The target was the Nodulation protein from Rhizobiaceae, possibly a single domain of it: MDEDATAAISRFPDRSRAIRDLMAHNDGFRDMCSDLAVAEAELQKWRTSADPRRDRRIDEYLVLVEELAVEIANTLDAAAVVPFPKR

The starting nanobody, numbered sequentially along its chain, was: EVQLVESGGGLVQPGRSLTLSCAASGFTIKHVTLGWYRQAPGKQRELVAAILKDLTDYADSVKGRFTISRDNAKNSIYLQMNSLRPEDTALYYCAAEDLLGGKTYWGQGTQVTVSS

The two are predicted to dock like this:
């Protein structure tokens, strides 16, 4: 499985085929999925950190994860819209 | 290329106000925490204020006196500094923390001096 896809598929499991299809030919979407994977990994790492910045970093990565998830969902929704066929 | 350019520093009397500006270029501020740090002579650099989207954080020493804000259209952040004290004297740096890439970018700094 493509590591870049894992985080997005975990969040949108019913859309796994659409995610894989879009990643195959949309570099921007692939970047969004990769960024989500990085952000979620950093969030988990900071949750167990002893660094004094821990609480601020957790809040920052939560904001980033939510924004990326919304962007991914919007891109999937836009890709799923099929214009009515011309007759 | 990432660039951060601070402006607005100067010499002011205690109790007065000053606004710092930082113009960012070479990235979008979408996935980046922007902030102000300061360093007084002989002291460690410290966070003053940070902003990511609507999330803000302030050092305890400036809460209620300083306000960070941003203007996404201008790719800029601001620090409104009210009720300035001599203890606020420092070189103030704009910083961009790339949460995805793990790098921090720094401006050259702008001097704020609070003295009679």
């Amino acid at each position: 499985m493509d590591e870049d896809a894992t985080a997005a598929i975990s969040r949108f499991p019913d859309r796994s085929r659409a995610i894989r299809d879009l990643m195959a030919h949309n570099d921007g979407f692939r970047d969004m999925c990769s960024d989500l994977a990085v952000a979620e990994a950093e969030l988990q790492k900071w949750r167990t950190s002893a660094d004094p910045r821990r609480d601020r970093r957790i809040d920052e990565y939560l904001v980033l994860v939510e924004e990326l998830a919304v962007e991914i969902a919007n891109t999937l929704d836009a890709a799923a819209v099929v214009p009515f066929p011309k007759r | 290329e990432v660039q951060l350019v601070e402006s607005g520093g100067g010499l002011v009397q205690p109790g007065r106000s000053l606004t710092l500006s930082c113009a960012a270029s070479g990235f979008t501020i979408k996935h980046v925490t922007l902030g102000w740090y300061r360093q007084a002579p002989g002291k460690q650099r410290e966070l003053v204020a940070a902003i990511l989207k609507d999330l803000t954080d302030y050092a305890d020493s400036v809460k209620g006196r300083f306000t960070i804000s941003r203007d996404n259209a201008k790719n800029s952040i601001y620090l409104q500094m009210n009720s300035l004290r001599p203890e606020d004297t420092a070189l103030y740096y704009c910083a961009a923390e790339d949460l995805l890439g793990g790098k921090t970018y720094w401006g050259q700094g702008t001097q704020v001096t609070v003295s009679s």

All structures and binding outcomes below were computed rather than measured, and experiments might disagree with them.

The first round made the swap T33R in the binder's CDR1, and the predicted bond with the target was about as strong as in the starting design. T33 had rested against target E60 and hydrogen-bonded to it. Arginine formed a salt bridge with E60 but also brought its positive charge near target R57, so attraction and repulsion may have cancelled. The starting design remained the reference, the best design so far and the base for the next swap.

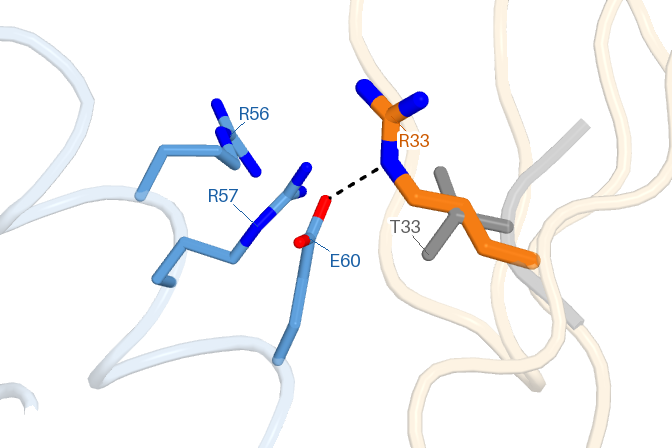
T33R beside target R56, R57 and E60, with the old side chain in gray, the new one in orange and target residues in blue. Here and below, any dashes link polar atoms that lie close in one sampled model; only those that persist from model to model count as bonds in the text.

The next round paired T33Y with L99Y in CDR3, giving a variant predicted to bind far less tightly than the reference. Binder T33 had touched target E60, while L99 had lain against target R57, E60, Y61 and L64. The variant could not be placed reliably on the target. Two large rings may have been hard to accommodate, but neither could be blamed separately, and both were dropped.

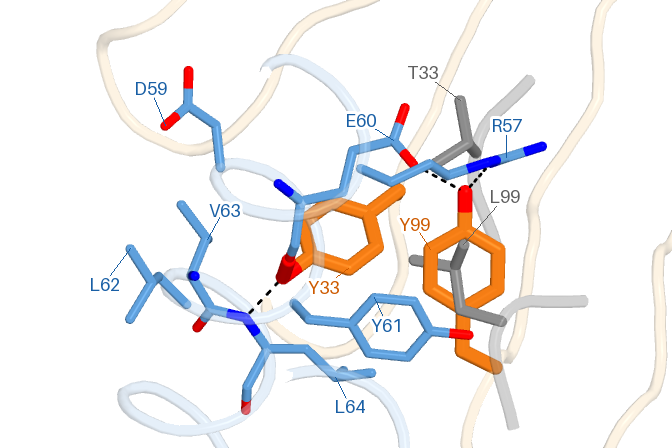
T33Y and L99Y with target R57 and the stretch from D59 to L64.

With L99I, the modelled interaction was essentially unaffected. Isoleucine met the same target residues as leucine, including L64, and the backbone hydrogen bond to target Y61 survived. The site apparently accepted a shift in branching when the side chain stayed aliphatic and equal in size. The reference kept its leucine.

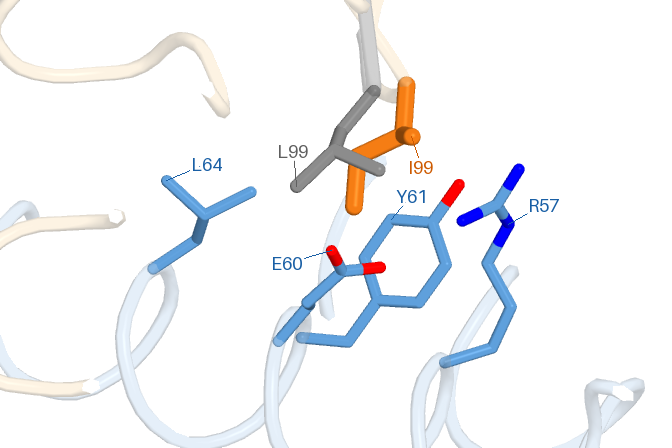
L99I among target R57, E60, Y61 and L64.

L52R, in CDR2, was flagged for a large predicted loss of affinity. Leucine had sat against target E60 and V63, and no dependable arrangement of the complex emerged with arginine. Although a nearby glutamate might seem to invite a positive charge, this position probably needed nonpolar contact with the valine and the glutamate's carbon stem. The swap was discarded.

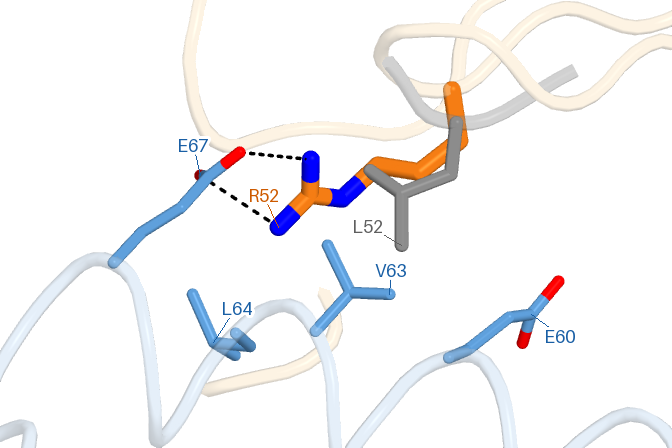
L52R near target E60, V63, L64 and E67.

In the L100G variant, the computed bond with the target was far weaker than in the reference. This CDR3 leucine had covered target D35, V38, A39 and L64, spanning two helical stretches. Glycine has no side chain to cover that surface and also loosens a loop, and either effect could explain why the variant had no trustworthy bound position. L100 stayed.

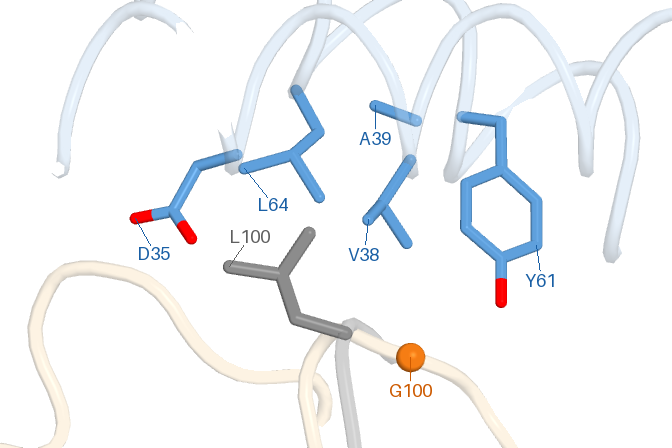
L100G, laid onto the earlier design's pose, with target D35, V38, A39, Y61 and L64.

Taken alone, the CDR3 swap E97S was expected to make binding less tight. The glutamate had formed salt bridges with target R56 and R57, whereas the short, neutral serine made no lasting contact. Removing the charge also ended a close approach to the like-charged target E60, but that relief apparently did not repay the lost attraction. E97 was retained.

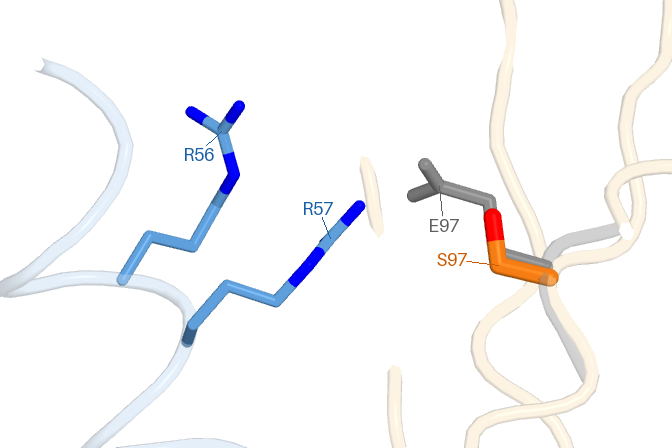
E97S opposite target R56 and R57.

The predicted interaction benefited from T33I. Isoleucine gave up threonine's hydrogen bond to target E60 but still leaned on that residue. Elsewhere, binder H31 gained a hydrogen bond to target E71, and binder L52 and K53 settled against target L64 and E67, respectively, while binder L47 and E97 lost their contacts with target R56. Several of these shifts had also accompanied T33R, so the gain may have owed more to the fit of a branched, nonpolar side chain. This variant became the reference.

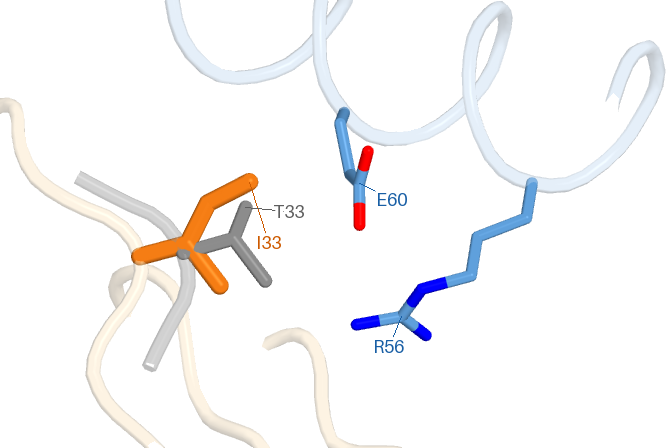
T33I beside target R56 and E60.

L100F raised a flag for a large loss of predicted affinity. Phenylalanine touched target D35, V38, A39 and L64, just as leucine had, so the contacts did not explain the result. A flat, rigid ring may simply have matched this surface less well than a branched chain. The swap was not kept.

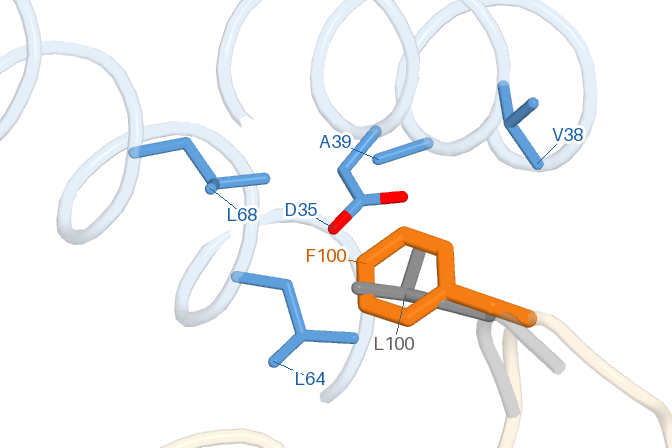
L100F against target D35, V38, A39, L64 and L68.

With K53I in CDR2, the modelled bond with the target was stronger than in the reference. Lysine had lain along target V63 and E67. Isoleucine kept both contacts and added target L64, against which binder H31 also came to rest. A nonpolar side chain plausibly covered the valine and leucine of this helix better than a charged one. K53I was carried forward alongside T33I.

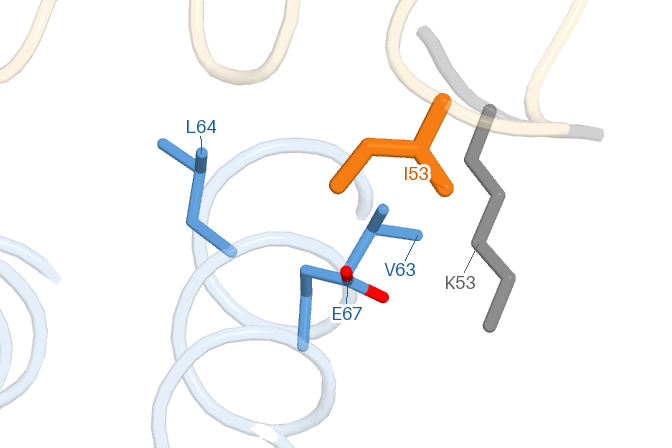
K53I beside target V63, L64 and E67.

On its own, L99F gave a variant predicted to bind far less tightly than the new reference. The ring touched target R57, E60 and Y61, but leucine's contact with target L64 and its backbone hydrogen bond to Y61 disappeared. Binder L52 also parted from L64, suggesting that the ring disturbed packing beyond its own site. L99 was retained.

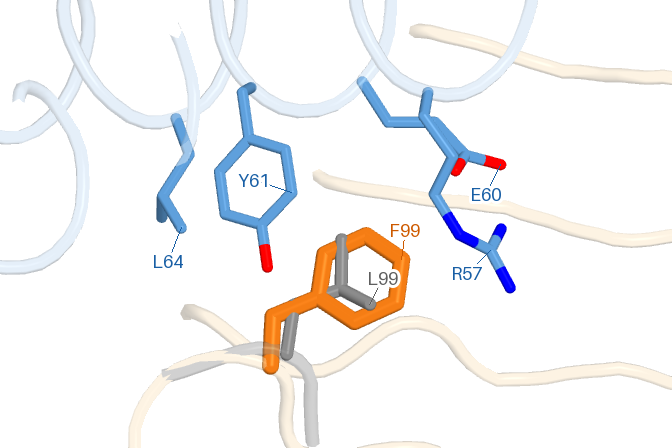
L99F among target R57, E60, Y61 and L64.

The computed interaction suffered when L99Y was tried as a single swap. Tyrosine made hydrogen bonds to target R57 and E60, which may explain why it fared less badly than phenylalanine. Yet it too lost target L64 and the backbone bond to target Y61. In addition, binder E97 lost its salt bridge to R57 and binder L100 its contact with L64. The new polar bonds apparently could not cover these costs, and the reference stood.

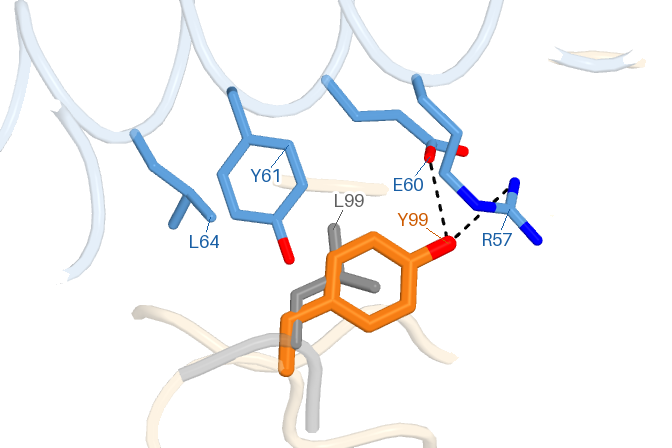
L99Y with target R57, E60, Y61 and L64.

The combination of D57Y in CDR2 and L99H was flagged for a large predicted drop in affinity. Binder D57 had formed a salt bridge with target R56, which tyrosine merely rested against. Histidine hydrogen-bonded to target E60 but lacked leucine's contact with target L64 and its backbone bond to target Y61. This resembled the other rings at position 99, although the cost could not be divided between the two swaps. Neither was kept.

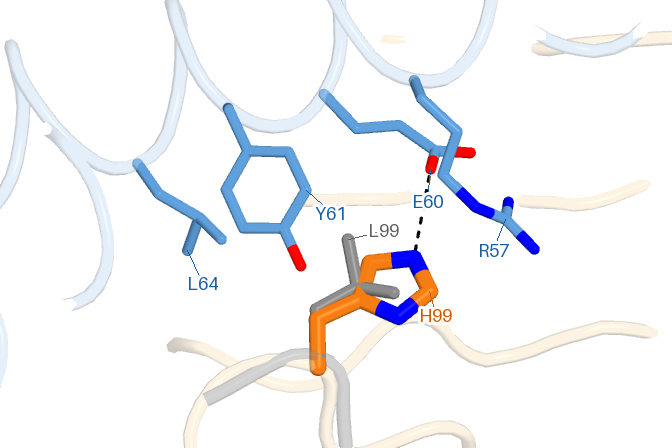
L99H among target R57, E60, Y61 and L64.

In the H31L variant, the predicted bond with the target was about as strong as in the reference. This CDR1 histidine had touched target L64 and hydrogen-bonded to target E71. Leucine gave up that bond and spread across target L64, E67 and L68, while binder L100 slipped off target V38. Broader packing seemed to balance the losses, and H31 stayed.

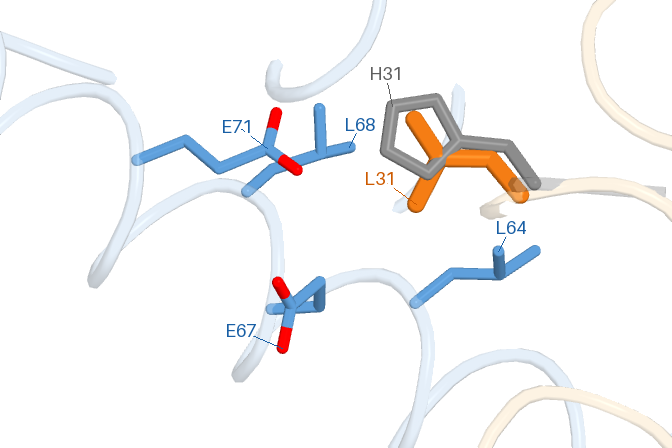
H31L along target L64, E67, L68 and E71.

Taken alone, L100P was expected to leave the binder holding far less tightly. Proline touched target V38 and E42 but abandoned target D35, A39 and L64. Binder L52 and L99 also lost L64, and L99 drew away from target R57. Proline's short ring and constrained backbone probably reshaped the loop, so that one swap disturbed several neighbours. It was discarded.

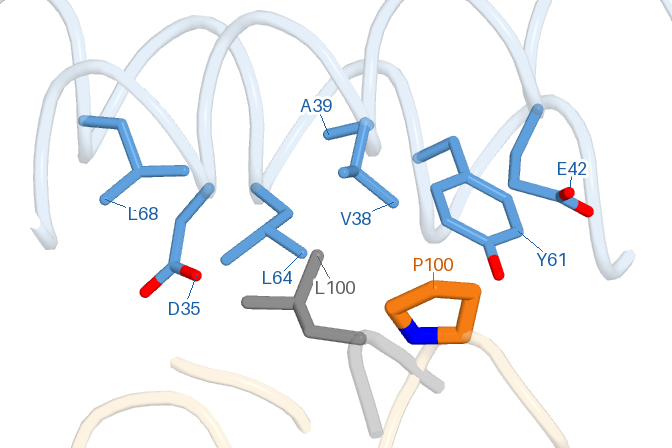
L100P with target D35, V38, A39, E42, Y61, L64 and L68.

K30R, in CDR1, registered as making little difference to predicted affinity. Lysine had formed a salt bridge with target E71, and arginine bridged to both E67 and E71, while binder H31 lost touch with target L64. Salt bridges compete with water and often add little net stability, which may have been the case here. The reference kept K30.

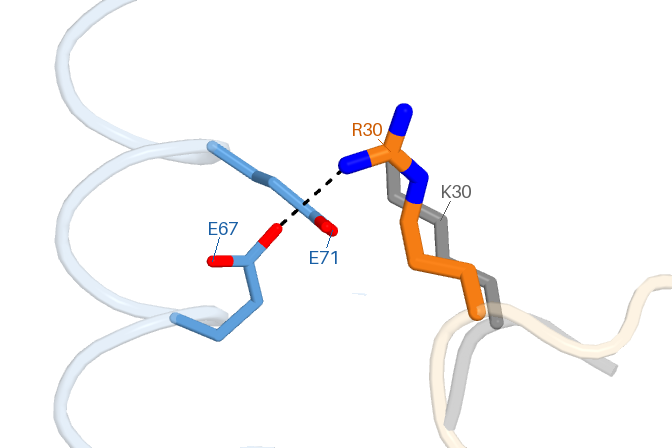
K30R opposite target E67 and E71.

With H31K, the modelled bond was about as strong as in the reference. Lysine replaced histidine's hydrogen bond to target E71 with a salt bridge and laid its carbon chain along target L64, E67 and L68. As with H31L, binder L100 lost target V38. Position 31 thus appeared to tolerate quite different chemistries without rewarding either replacement, and histidine remained.

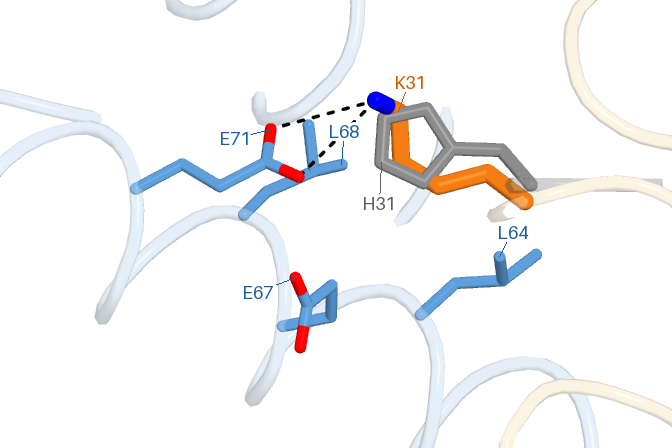
H31K along target L64, E67, L68 and E71.

The I53R variant was predicted to bind less tightly than the reference. Arginine still touched target V63 and E67 and added a salt bridge to target E66, but both it and binder H31 lost contact with target L64. This undid the contacts gained with K53I, supporting the inference that covering L64 mattered more here than pairing charges. I53 stayed.

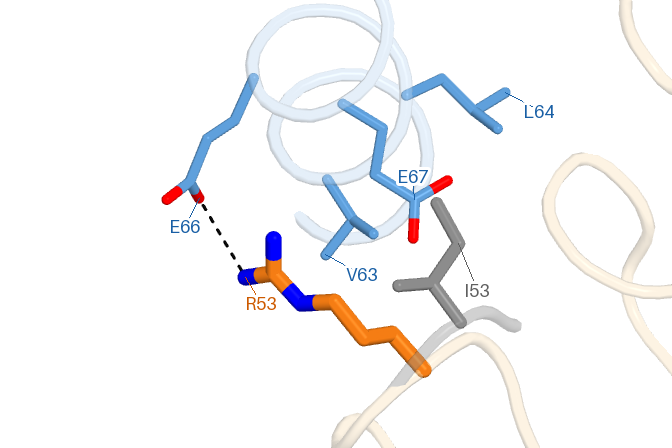
I53R beside target V63, L64, E66 and E67.

When L34M in CDR1 and G101R in CDR3 were made together, the computed interaction benefited. Neither leucine nor methionine at position 34 engaged the target consistently, and nor had G101, but the new arginine formed a salt bridge with target D35. That bridge offered a plausible explanation, although an indirect effect of methionine within the binder could not be excluded because neither swap was tried alone. Both entered the reference.

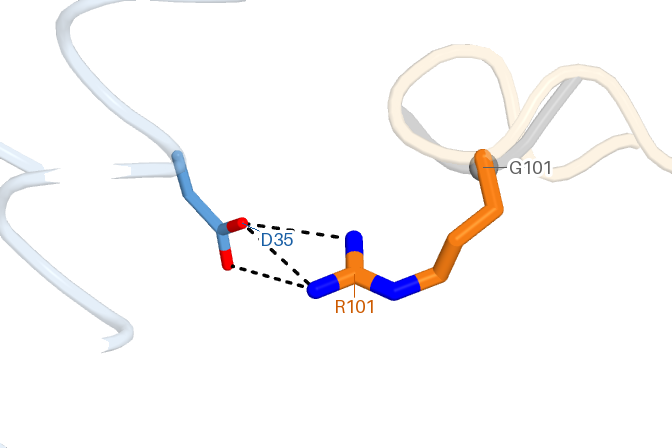
G101R next to target D35.

L100W was flagged for a predicted loss of affinity. Tryptophan kept leucine's contacts and reached target L68 as well, but binder L52 lost target V63, binder L99 lost target L64, and binder R101 lost its bridge to target D35. The ring seemed to gain its place at its neighbours' expense. Since the smaller phenylalanine had cost more in an earlier reference, shape probably mattered as well as size. L100 was retained.

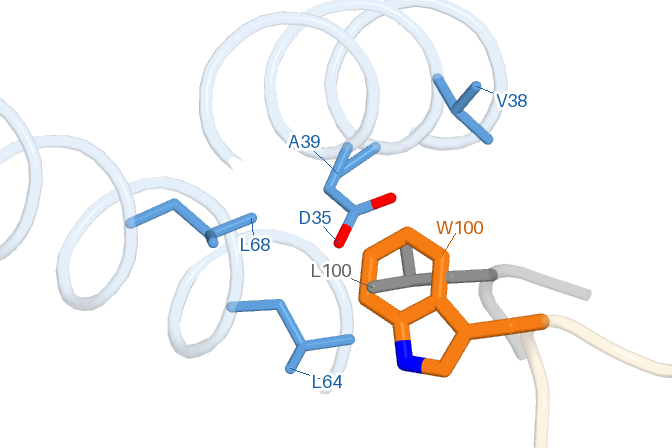
L100W against target D35, V38, A39, L64 and L68.

The best design overall carried T33I, L34M, K53I and G101R, and was predicted to bind far more tightly than the start. Its sequence was: EVQLVESGGGLVQPGRSLTLSCAASGFTIKHVIMGWYRQAPGKQRELVAAILIDLTDYADSVKGRFTISRDNAKNSIYLQMNSLRPEDTALYYCAAEDLLRGKTYWGQGTQVTVSS

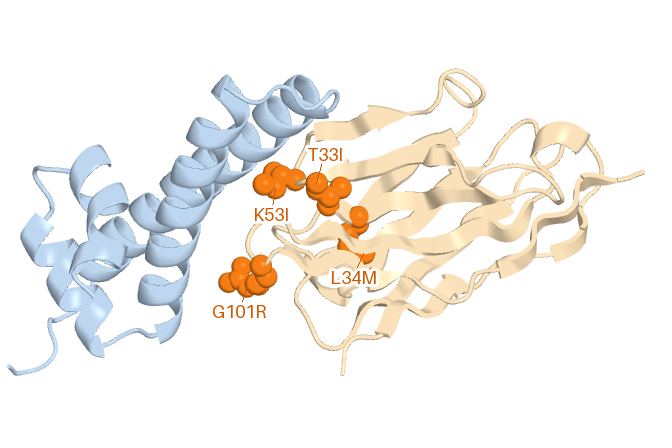
The whole final complex, with the target in pale blue, the binder in pale orange and side chains that differ from the start as orange spheres.

Taken together, the predictions favored a binder that laid branched aliphatic side chains across the target's helices, especially around target L64. Binder L100 linked that residue to target D35, V38 and A39, and no replacement matched it. Binder position 99 accepted leucine or isoleucine against target R57, Y61 and L64. Binder L52 and I53 covered target V63 and L64, while isoleucine did best at position 33, beside target E60. Binder L55 also lay on this helix, although it was never varied.

Around this centre, the predictions favored complementary charges: an acid at binder position 97 for target R57, lysine or arginine at position 30 for target E71, and probably arginine at position 101 for target D35, tested only together with M34. Position 31 was permissive. The changes to avoid were aromatic rings at 99 or 100, glycine or proline at 100, removal of the acid at 97, and positive charges at 52 or 53, where nonpolar contact appeared to be worth more than a salt bridge to a nearby glutamate.